# Nanobody variants against the sulfur relay protein TusD

The target is TusD, a bacterial DsrE-family protein and a component of the TusBCD sulfur relay complex.

Target sequence: MKILVHLTHGPSAPTQADRAFLIAKTAIEEGHQVSMFLAGAAVELMRDENLNQTLGIGETAITLRDSVNSIIEGGGKIVLSKVSCGARGIEEAELEGKKVELGMPNALVKMTVENDRVITYG

The binder is a nanobody (VHH) of 122 residues.

Starting sequence: EVQLLESGGGEVQPGGSLRLSCAASGFTLSSRFSSWYRQAPGKQREWVSVITPKGGTNYAESVKGRFTISRDNAKNTLYLQMSSLRAEDTAVYYCTSFNMGRSRGYERTSYWGQGTLVTVKP

Computed backbone of the complex, before any changes:
């Protein structure tokens, strides 16, 4: 199936952000085609300082960067809200090499229509 | 020692077919995710296809319907059957294998081959 994971929680809500990436990875492992859309504070998760941290519960050794890499290598797609990035001073140069895409609000609507199921961590 | 060795690349006419192989040694392919990536001259590396431990498959939109990923567990070998080849498919094709890295104490590892060149003649 095609599954969209929509996330608006950023570094200040690390458990919710961690769950969104965990569920995306789990869906890919189950054989689904997965896309993520990050908006609001969630776009900040793509800054290096956040990518290098472990989010979520316990003493897990898995960084957010490892989760992002796993998703991309598993064929997942990650789109960041361009509006949210602009509001937070995140430029395209900061995202270089991270294999993420930028999207306007119409991209979220299109992805919602094109996917079979949507899971929102908002 | 972990190795992934790609083979089967070469020159082909537009509309032609090639089968790429990736022989794995030092680990078992079927317990991991396996993917093909490609990199055209002057372009960023792009994801092509994935096969999961459970045998689920997924494809980039640009190759869907033309390429088929498969795995022979007895030979510990990953394949990419390419058909209806076009000039834009010209690239170095890379085999990769990884685990999802989801659990406490579960280290994420990613293995890459050296690549095999596919050239589709003009």
């Amino acid at each position: 199936m095609k599954i969209l994971v929509h996330l608006t929680h950023g570094p200040s809500a690390p458990t919710q952000a961690d769950r969104a990436f965990l569920i995306a990875k789990t869906a890919i492992e189950e054989g689904h085609q997965v896309s993520m859309f990050l908006a609001g504070a969630a776009v900040e998760l793509m800054r290096d300082e956040n990518l290098n941290q472990t989010l979520g519960i316990g003493e897990t050794a898995i960084t957010l960067r490892d989760s992002v890499n796993s998703i991309i290598e598993g064929g997942g797609k990650i789109v960041l809200s361009k509006v949210s990035c602009g509001a937070r001073g995140i430029e395209e140069a900061e995202l270089e090499g991270k294999k993420v895409e930028l999207g306007m609000p119409n991209a979220l609507v299109k992805m919602t229509v094109e996917n079979d199921r949507v899971i929102t961590y908002g | 020692e972990v190795q992934l060795l790609e083979s089967g690349g070469g020159e082909v006419q537009p509309g032609g077919s090639l089968r790429l192989s990736c022989a794995a040694s030092g680990f078992t392919l079927s317990s991991r995710f396996s993917s093909w990536y490609r990199q055209a001259p002057g372009k960023q590396r792009e994801w092509v296809s994935v096969i999961t431990p459970k045998g689920g498959t997924n494809y980039a939109e640009s190759v869907k319907g033309r390429f088929t990923i498969s795995r022979d567990n007895a030979k510990n070998t990953l394949y990419l059957q390419m058909s209806s080849l076009r000039a834009e498919d010209t690239a170095v094709y890379y085999c990769t294998s990884f685990n999802m890295g989801r659990s406490r104490g579960y280290e994420r590892t990613s293995y890459w081959g050296q690549g095999t060149l596919v050239t589709v003649k003009p």

The site on the target spans two helical stretches, L22 to E29 and D66 to G74, along with nearby loop and strand residues, including G31 to Q33 and the loop from T54 to T63. Numbering is sequential along each chain and follows no antibody scheme.

All structures and effects here come from comparing computed models of the complex, and none is measured. Each variant is made from the best design so far, called the parent, and is judged against it.

## R to M at position 102

Changing R to M at position 102, in CDR3, is predicted to be advantageous. In the parent, R102 lies against target L22, hydrogen-bonds to T26 and forms a salt bridge with E29. M102 gives up the polar bonds and rests on target K25 and T26. A flexible nonpolar side chain may suit the hydrocarbon stem of K25 better than another positive charge does. This variant becomes the parent.

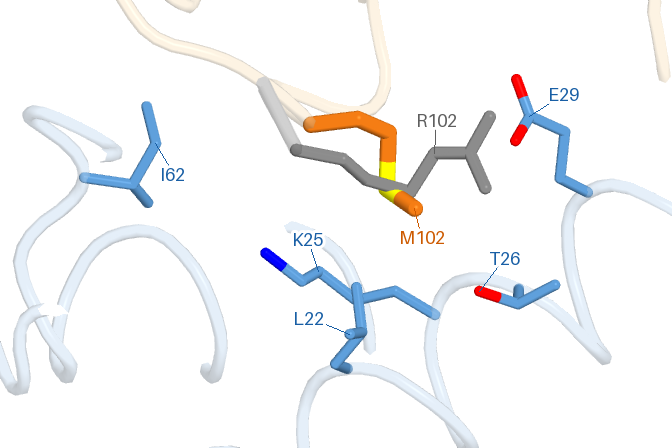
R to M at position 102, with the old side chain in gray, the new one in orange and target L22, K25, T26, E29 and I62 in blue. Dashes in these pictures mark polar contacts in a single prediction; the description keeps to bonds found in a majority of the models.

## F to S at position 33 and R to Y at position 108

Together, F to S at position 33 in CDR1 and R to Y at position 108 in CDR3 are predicted to be strongly advantageous. F33 sits against target I28 and E29, whereas S33 has no lasting contact. Y108 keeps the arginine's packing along target D66, N69 and S70, and trades a hydrogen bond to S70 and a salt bridge with E73 for packing and a hydrogen bond on E73.

Elsewhere, binder W47 gains contact with target G74, and binder T52 meets target E29 and bonds to its backbone. The smaller residue at 33 may let CDR2 settle closer, or the tyrosine may fit the helix better. The variant does not separate these effects, and both edits are carried forward.

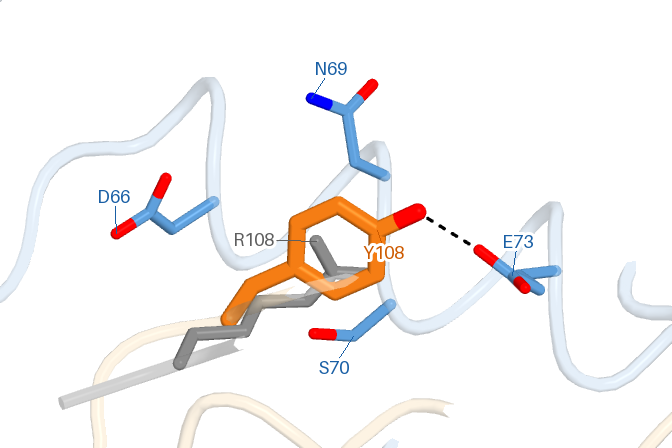
R to Y at position 108, with target D66, N69, S70 and E73.

## M to F at position 100 and Y to R at position 108

This variant combines M to F at position 100 with Y to R at position 108, both in CDR3, and is predicted to be severely damaging. In the parent, M100 lies among target K25, I28, E29 and S70, spanning both helices, while Y108 covers the stretch from D66 to E73. The variant cannot be placed reliably on the target, so its contacts are unknown. A rigid ring may fit poorly where methionine can bend, and losing the tyrosine may add to the cost. The parent stays.

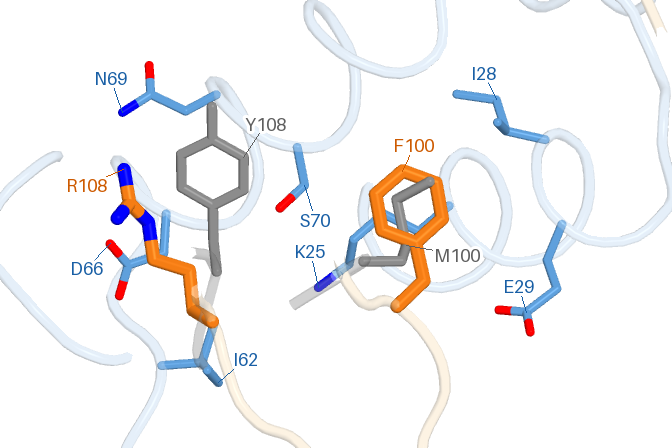
M to F at position 100 and Y to R at position 108, with target K25, I28, E29, I62, D66, N69 and S70.

## S to R at position 35 and S to H at position 103

Pairing S to R at position 35 in CDR1 with S to H at position 103 in CDR3 is predicted to be highly damaging. S35 hydrogen-bonds to the backbone of target E73, and S103 only grazes target E59, T60 and I62. No dependable binding arrangement emerges for the variant. A serine close enough to reach the target's backbone probably leaves little room for arginine, although the histidine may also contribute. Neither edit is kept.

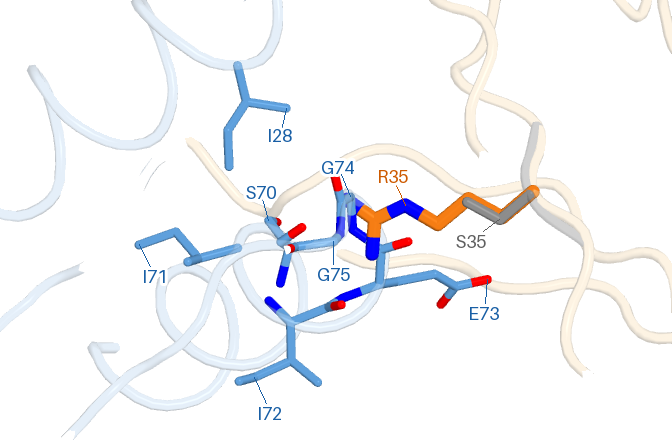
S to R at position 35, laid onto the parent's pose, with target I28, S70, I71, I72, E73, G74 and G75.

## M to W at position 100

On its own, M to W at position 100 is predicted to be strongly damaging. W100 touches the same target residues as the methionine (K25, I28, E29 and S70) and adds a hydrogen bond to E29, so the contacts do not explain the loss. One possibility is that the bulky indole strains the fit of CDR3 against the helices. M100 is retained.

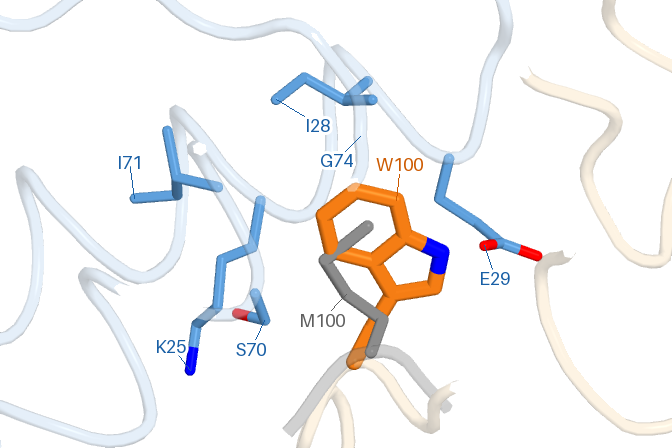
M to W at position 100, with target K25, I28, E29, S70, I71 and G74.

## N to Q at position 58 and M to N at position 100

The edits N to Q at position 58 in CDR2 and M to N at position 100 in CDR3 are jointly predicted to be very damaging. N58 bonds to the backbone of target H32 and leans on Q33. The longer Q58 bonds to the backbone of G31 instead and touches G31 through Q33.

N100 stays against target K25 and forms hydrogen bonds with K25 and E29, but no longer packs against I28, E29 or S70. These polar bonds may be a poor exchange for methionine's nonpolar coverage, though the shift at 58 could also matter. The parent is unchanged.

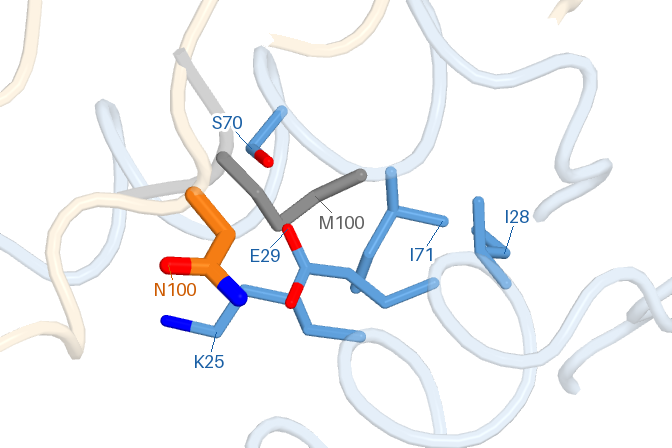
M to N at position 100, with target K25, I28, E29, S70 and I71.

## S to I at position 110

Changing S to I at position 110, late in CDR3, is predicted to be severely damaging. The parent's serine hydrogen-bonds to target E73, and the variant has no trustworthy placement. Isoleucine removes the hydroxyl and would put a branched nonpolar group beside a carboxylate, which plausibly accounts for the result. S110 stays.

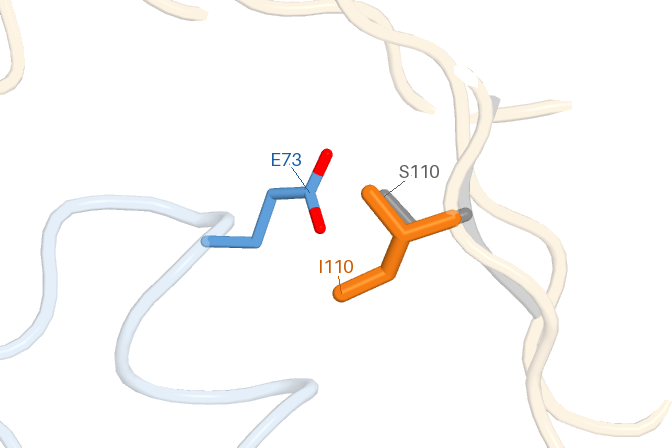
S to I at position 110, laid onto the parent's pose, with target E73.

## E to R at position 107 and S to N at position 110

A variant with E to R at position 107 and S to N at position 110, both in CDR3, is predicted to be damaging. E107 makes only glancing contact with target D66, and R107 here lies against A61. N110 keeps the hydrogen bond to target E73 and adds packing on it. The contacts show no clear cause, though the larger amide may sit less comfortably beside E73. The pair is not carried forward.

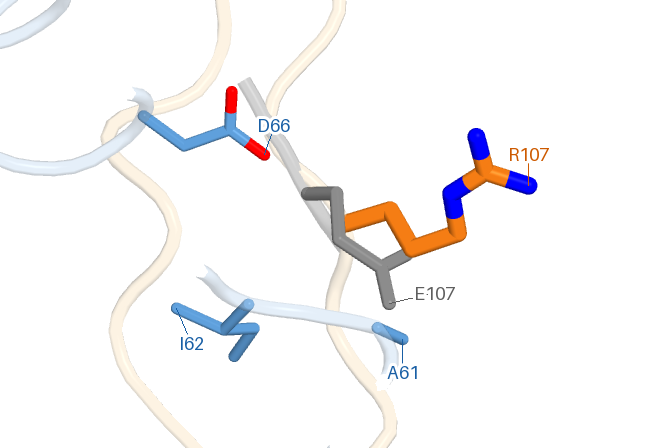
E to R at position 107, with target A61, I62 and D66.

## Y to H at position 108

The single edit Y to H at position 108 is predicted to be damaging. H108 still hydrogen-bonds to target E73 and lies on N69 and S70, and it adds a backbone hydrogen bond with D66. It loses the tyrosine's packing on D66 and E73, which suggests that the larger ring's coverage of this helix matters beyond the hydrogen bond. The parent keeps Y108.

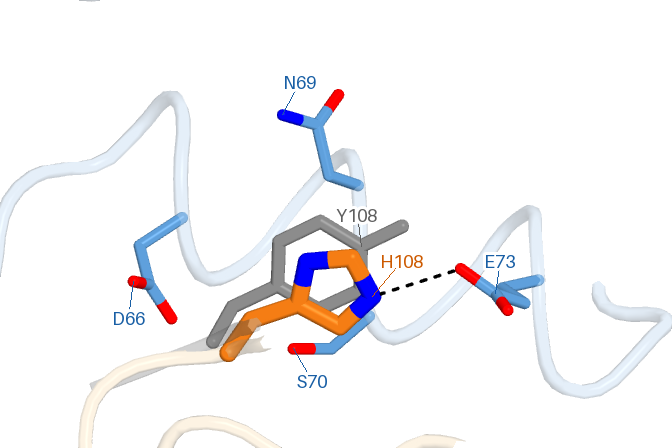
Y to H at position 108, with target D66, N69, S70 and E73.

## N to L at position 99 and R to V at position 104

Combining N to L at position 99 with R to V at position 104, both in CDR3, is predicted to be highly damaging. N99 just brushes target S70, while R104 pairs backbone to backbone with target E59. The variant's position on the target is too uncertain to read contacts from. Either nonpolar replacement might alter the shape of CDR3 and disturb that pairing. Both are dropped.

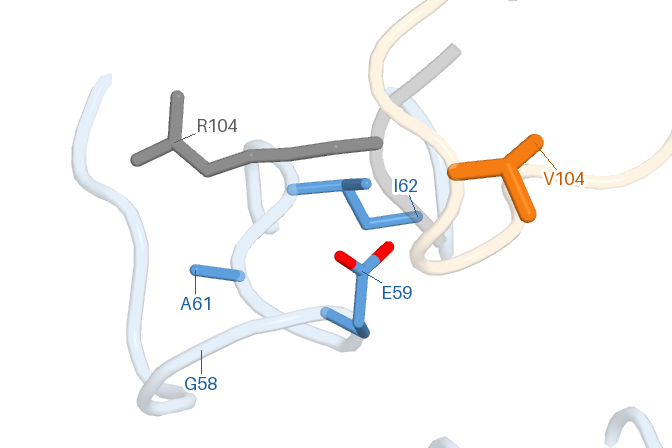
R to V at position 104, laid onto the parent's pose, with target G58, E59, A61 and I62.

## G to P at position 101 and E to R at position 107

Combining G to P at position 101 with E to R at position 107, both in CDR3, is predicted to be highly advantageous. P101 keeps the glycine's backbone hydrogen bond to target K25 and adds packing on I62. R107 replaces a negative charge near target D66 with packing and a salt bridge. Nearby, binder R104 gains a bond to the backbone of target G56 and contact with E59, and binder Y108 gains a backbone hydrogen bond with D66.

Proline may stiffen the loop in a shape that presents R107 to D66. The same arginine makes no such bridge in the earlier variant with G101 and N110, so its value seems to depend on context. Neither edit is tested alone, and both enter the parent.

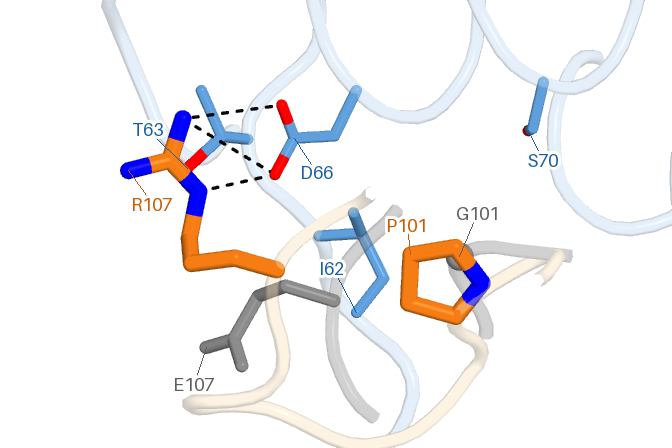
G to P at position 101 and E to R at position 107, with target I62, T63, D66 and S70.

## S to F at position 35 and G to E at position 56

With S to F at position 35 in CDR1 and G to E at position 56 in CDR2, the effect is predicted to be severely damaging. In the parent, S35 bonds to the backbone of target E73, and binder G56 skims target E29 and G31. The variant yields no reliable complex. As with arginine at 35, crowding is a likely cause, and a glutamate at 56 could also be repelled by target E29. The parent stays.

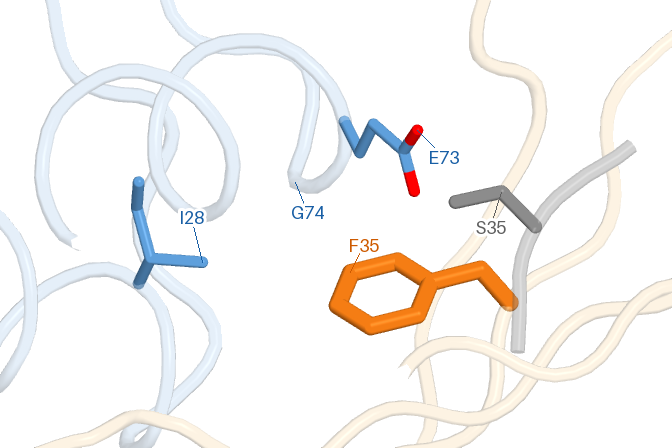
S to F at position 35, with target I28, E73 and G74.

## S to D at position 110

The edit S to D at position 110 is predicted to be damaging. The serine's hydrogen bond to target E73 gives way to a negative charge close to that glutamate, and the two probably repel. Taken with the isoleucine and asparagine variants, this points to a preference for a small, neutral hydrogen-bond donor. S110 is retained.

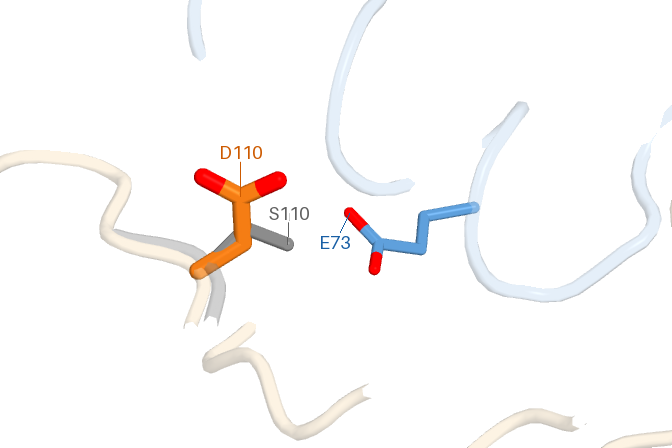
S to D at position 110, with target E73.

## T to S at position 52 and R to S at position 104

Together, T to S at position 52 in CDR2 and R to S at position 104 in CDR3 are predicted to be damaging. S52 preserves the threonine's packing on target E29 and its bond to that backbone. R104 bonds to the backbones of target G56, G58 and E59, whereas S104 only brushes E59, T60 and I62. Binder M100 picks up contact with target I71. The lost hold on the target loop looks the likelier cause, although the edits are not separated. Neither is kept.

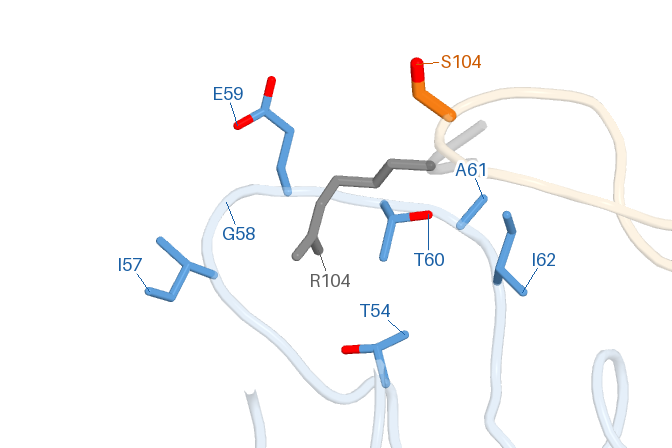
R to S at position 104, with target T54, I57, G58, E59, T60, A61 and I62.

## M to G at position 102 and Y to R at position 108

This variant carries M to G at position 102 and Y to R at position 108, and is predicted to be strongly damaging. In the parent, M102 rests on target L22, K25 and E29, while G102 scarcely reaches L22, K25 and I62. R108 remains well connected, with hydrogen bonds to target S70 and the backbone of D66 and a salt bridge with E73.

Elsewhere, binder T52, K64 and T96 lose their hydrogen bonds to target E29, Q33 and E73, respectively. This suggests that the edits shift the seating of the nanobody as well as removing local packing. The parent is unchanged.

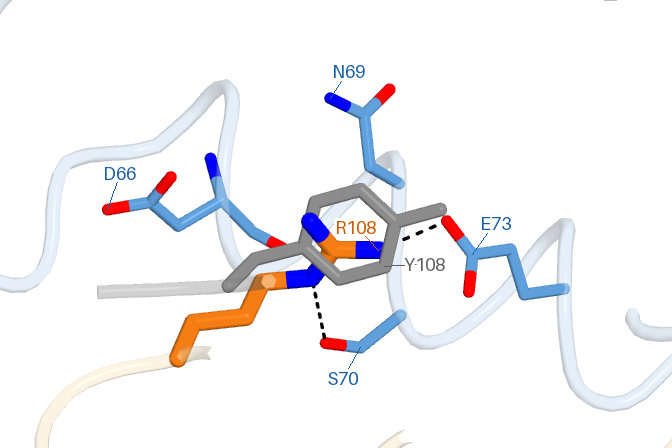
Y to R at position 108, with target D66, N69, S70 and E73.

## The best design and what the target favors

The best design is the variant that introduces P101 and R107, and it also carries S33, M102 and Y108. Together these edits are predicted to be strongly advantageous over the start, and the interface is modelled with confidence.

Final sequence: EVQLLESGGGEVQPGGSLRLSCAASGFTLSSRSSSWYRQAPGKQREWVSVITPKGGTNYAESVKGRFTISRDNAKNTLYLQMSSLRAEDTAVYYCTSFNMPMSRGYRYTSYWGQGTLVTVKP

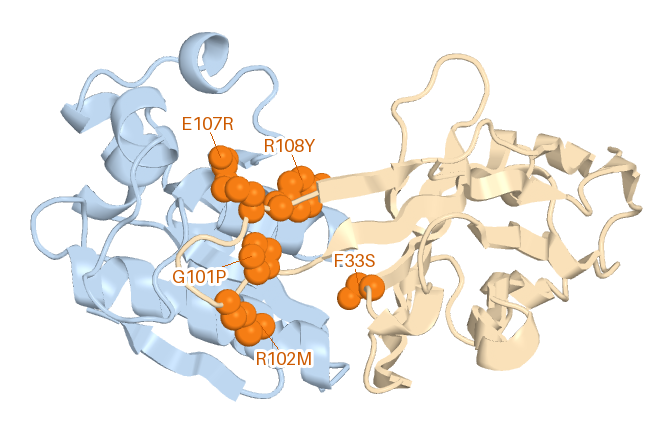
The whole final complex, with the target in pale blue, the binder in pale orange and the side chains that differ from the start as orange spheres.

The predictions favor an interface carried mainly by CDR3. Against the target helix bearing K25 and E29, they favor flexible nonpolar side chains, here binder M100 and M102, even over alternatives that offer more polar bonds. Along the helix from D66 to E73, they favor a broad aromatic ring that can hydrogen-bond, binder Y108, which arrives together with the small S33. Binder P101 and R107 are favored as a pair, meeting target I62 and D66, and the long R104 appears useful for reaching the backbone of the target loop.

Target E73 is a hub, with hydrogen bonds from binder S35, T96, Y108 and S110 and packing from Y37 and F98. Small, neutral, polar side chains are preferred at 35 and 110. Binder W47 and V50 cover target G74, while binder T52, N58 and K64 hold the edge from E29 to Q33.

The predictions argue against tryptophan at 100, histidine at 108, and a branched nonpolar or acidic residue at 110. Less directly, because the evidence comes from paired edits, they also disfavor bulk at 35, phenylalanine or asparagine at 100, short side chains at 102 and 104, and a return to arginine at 108.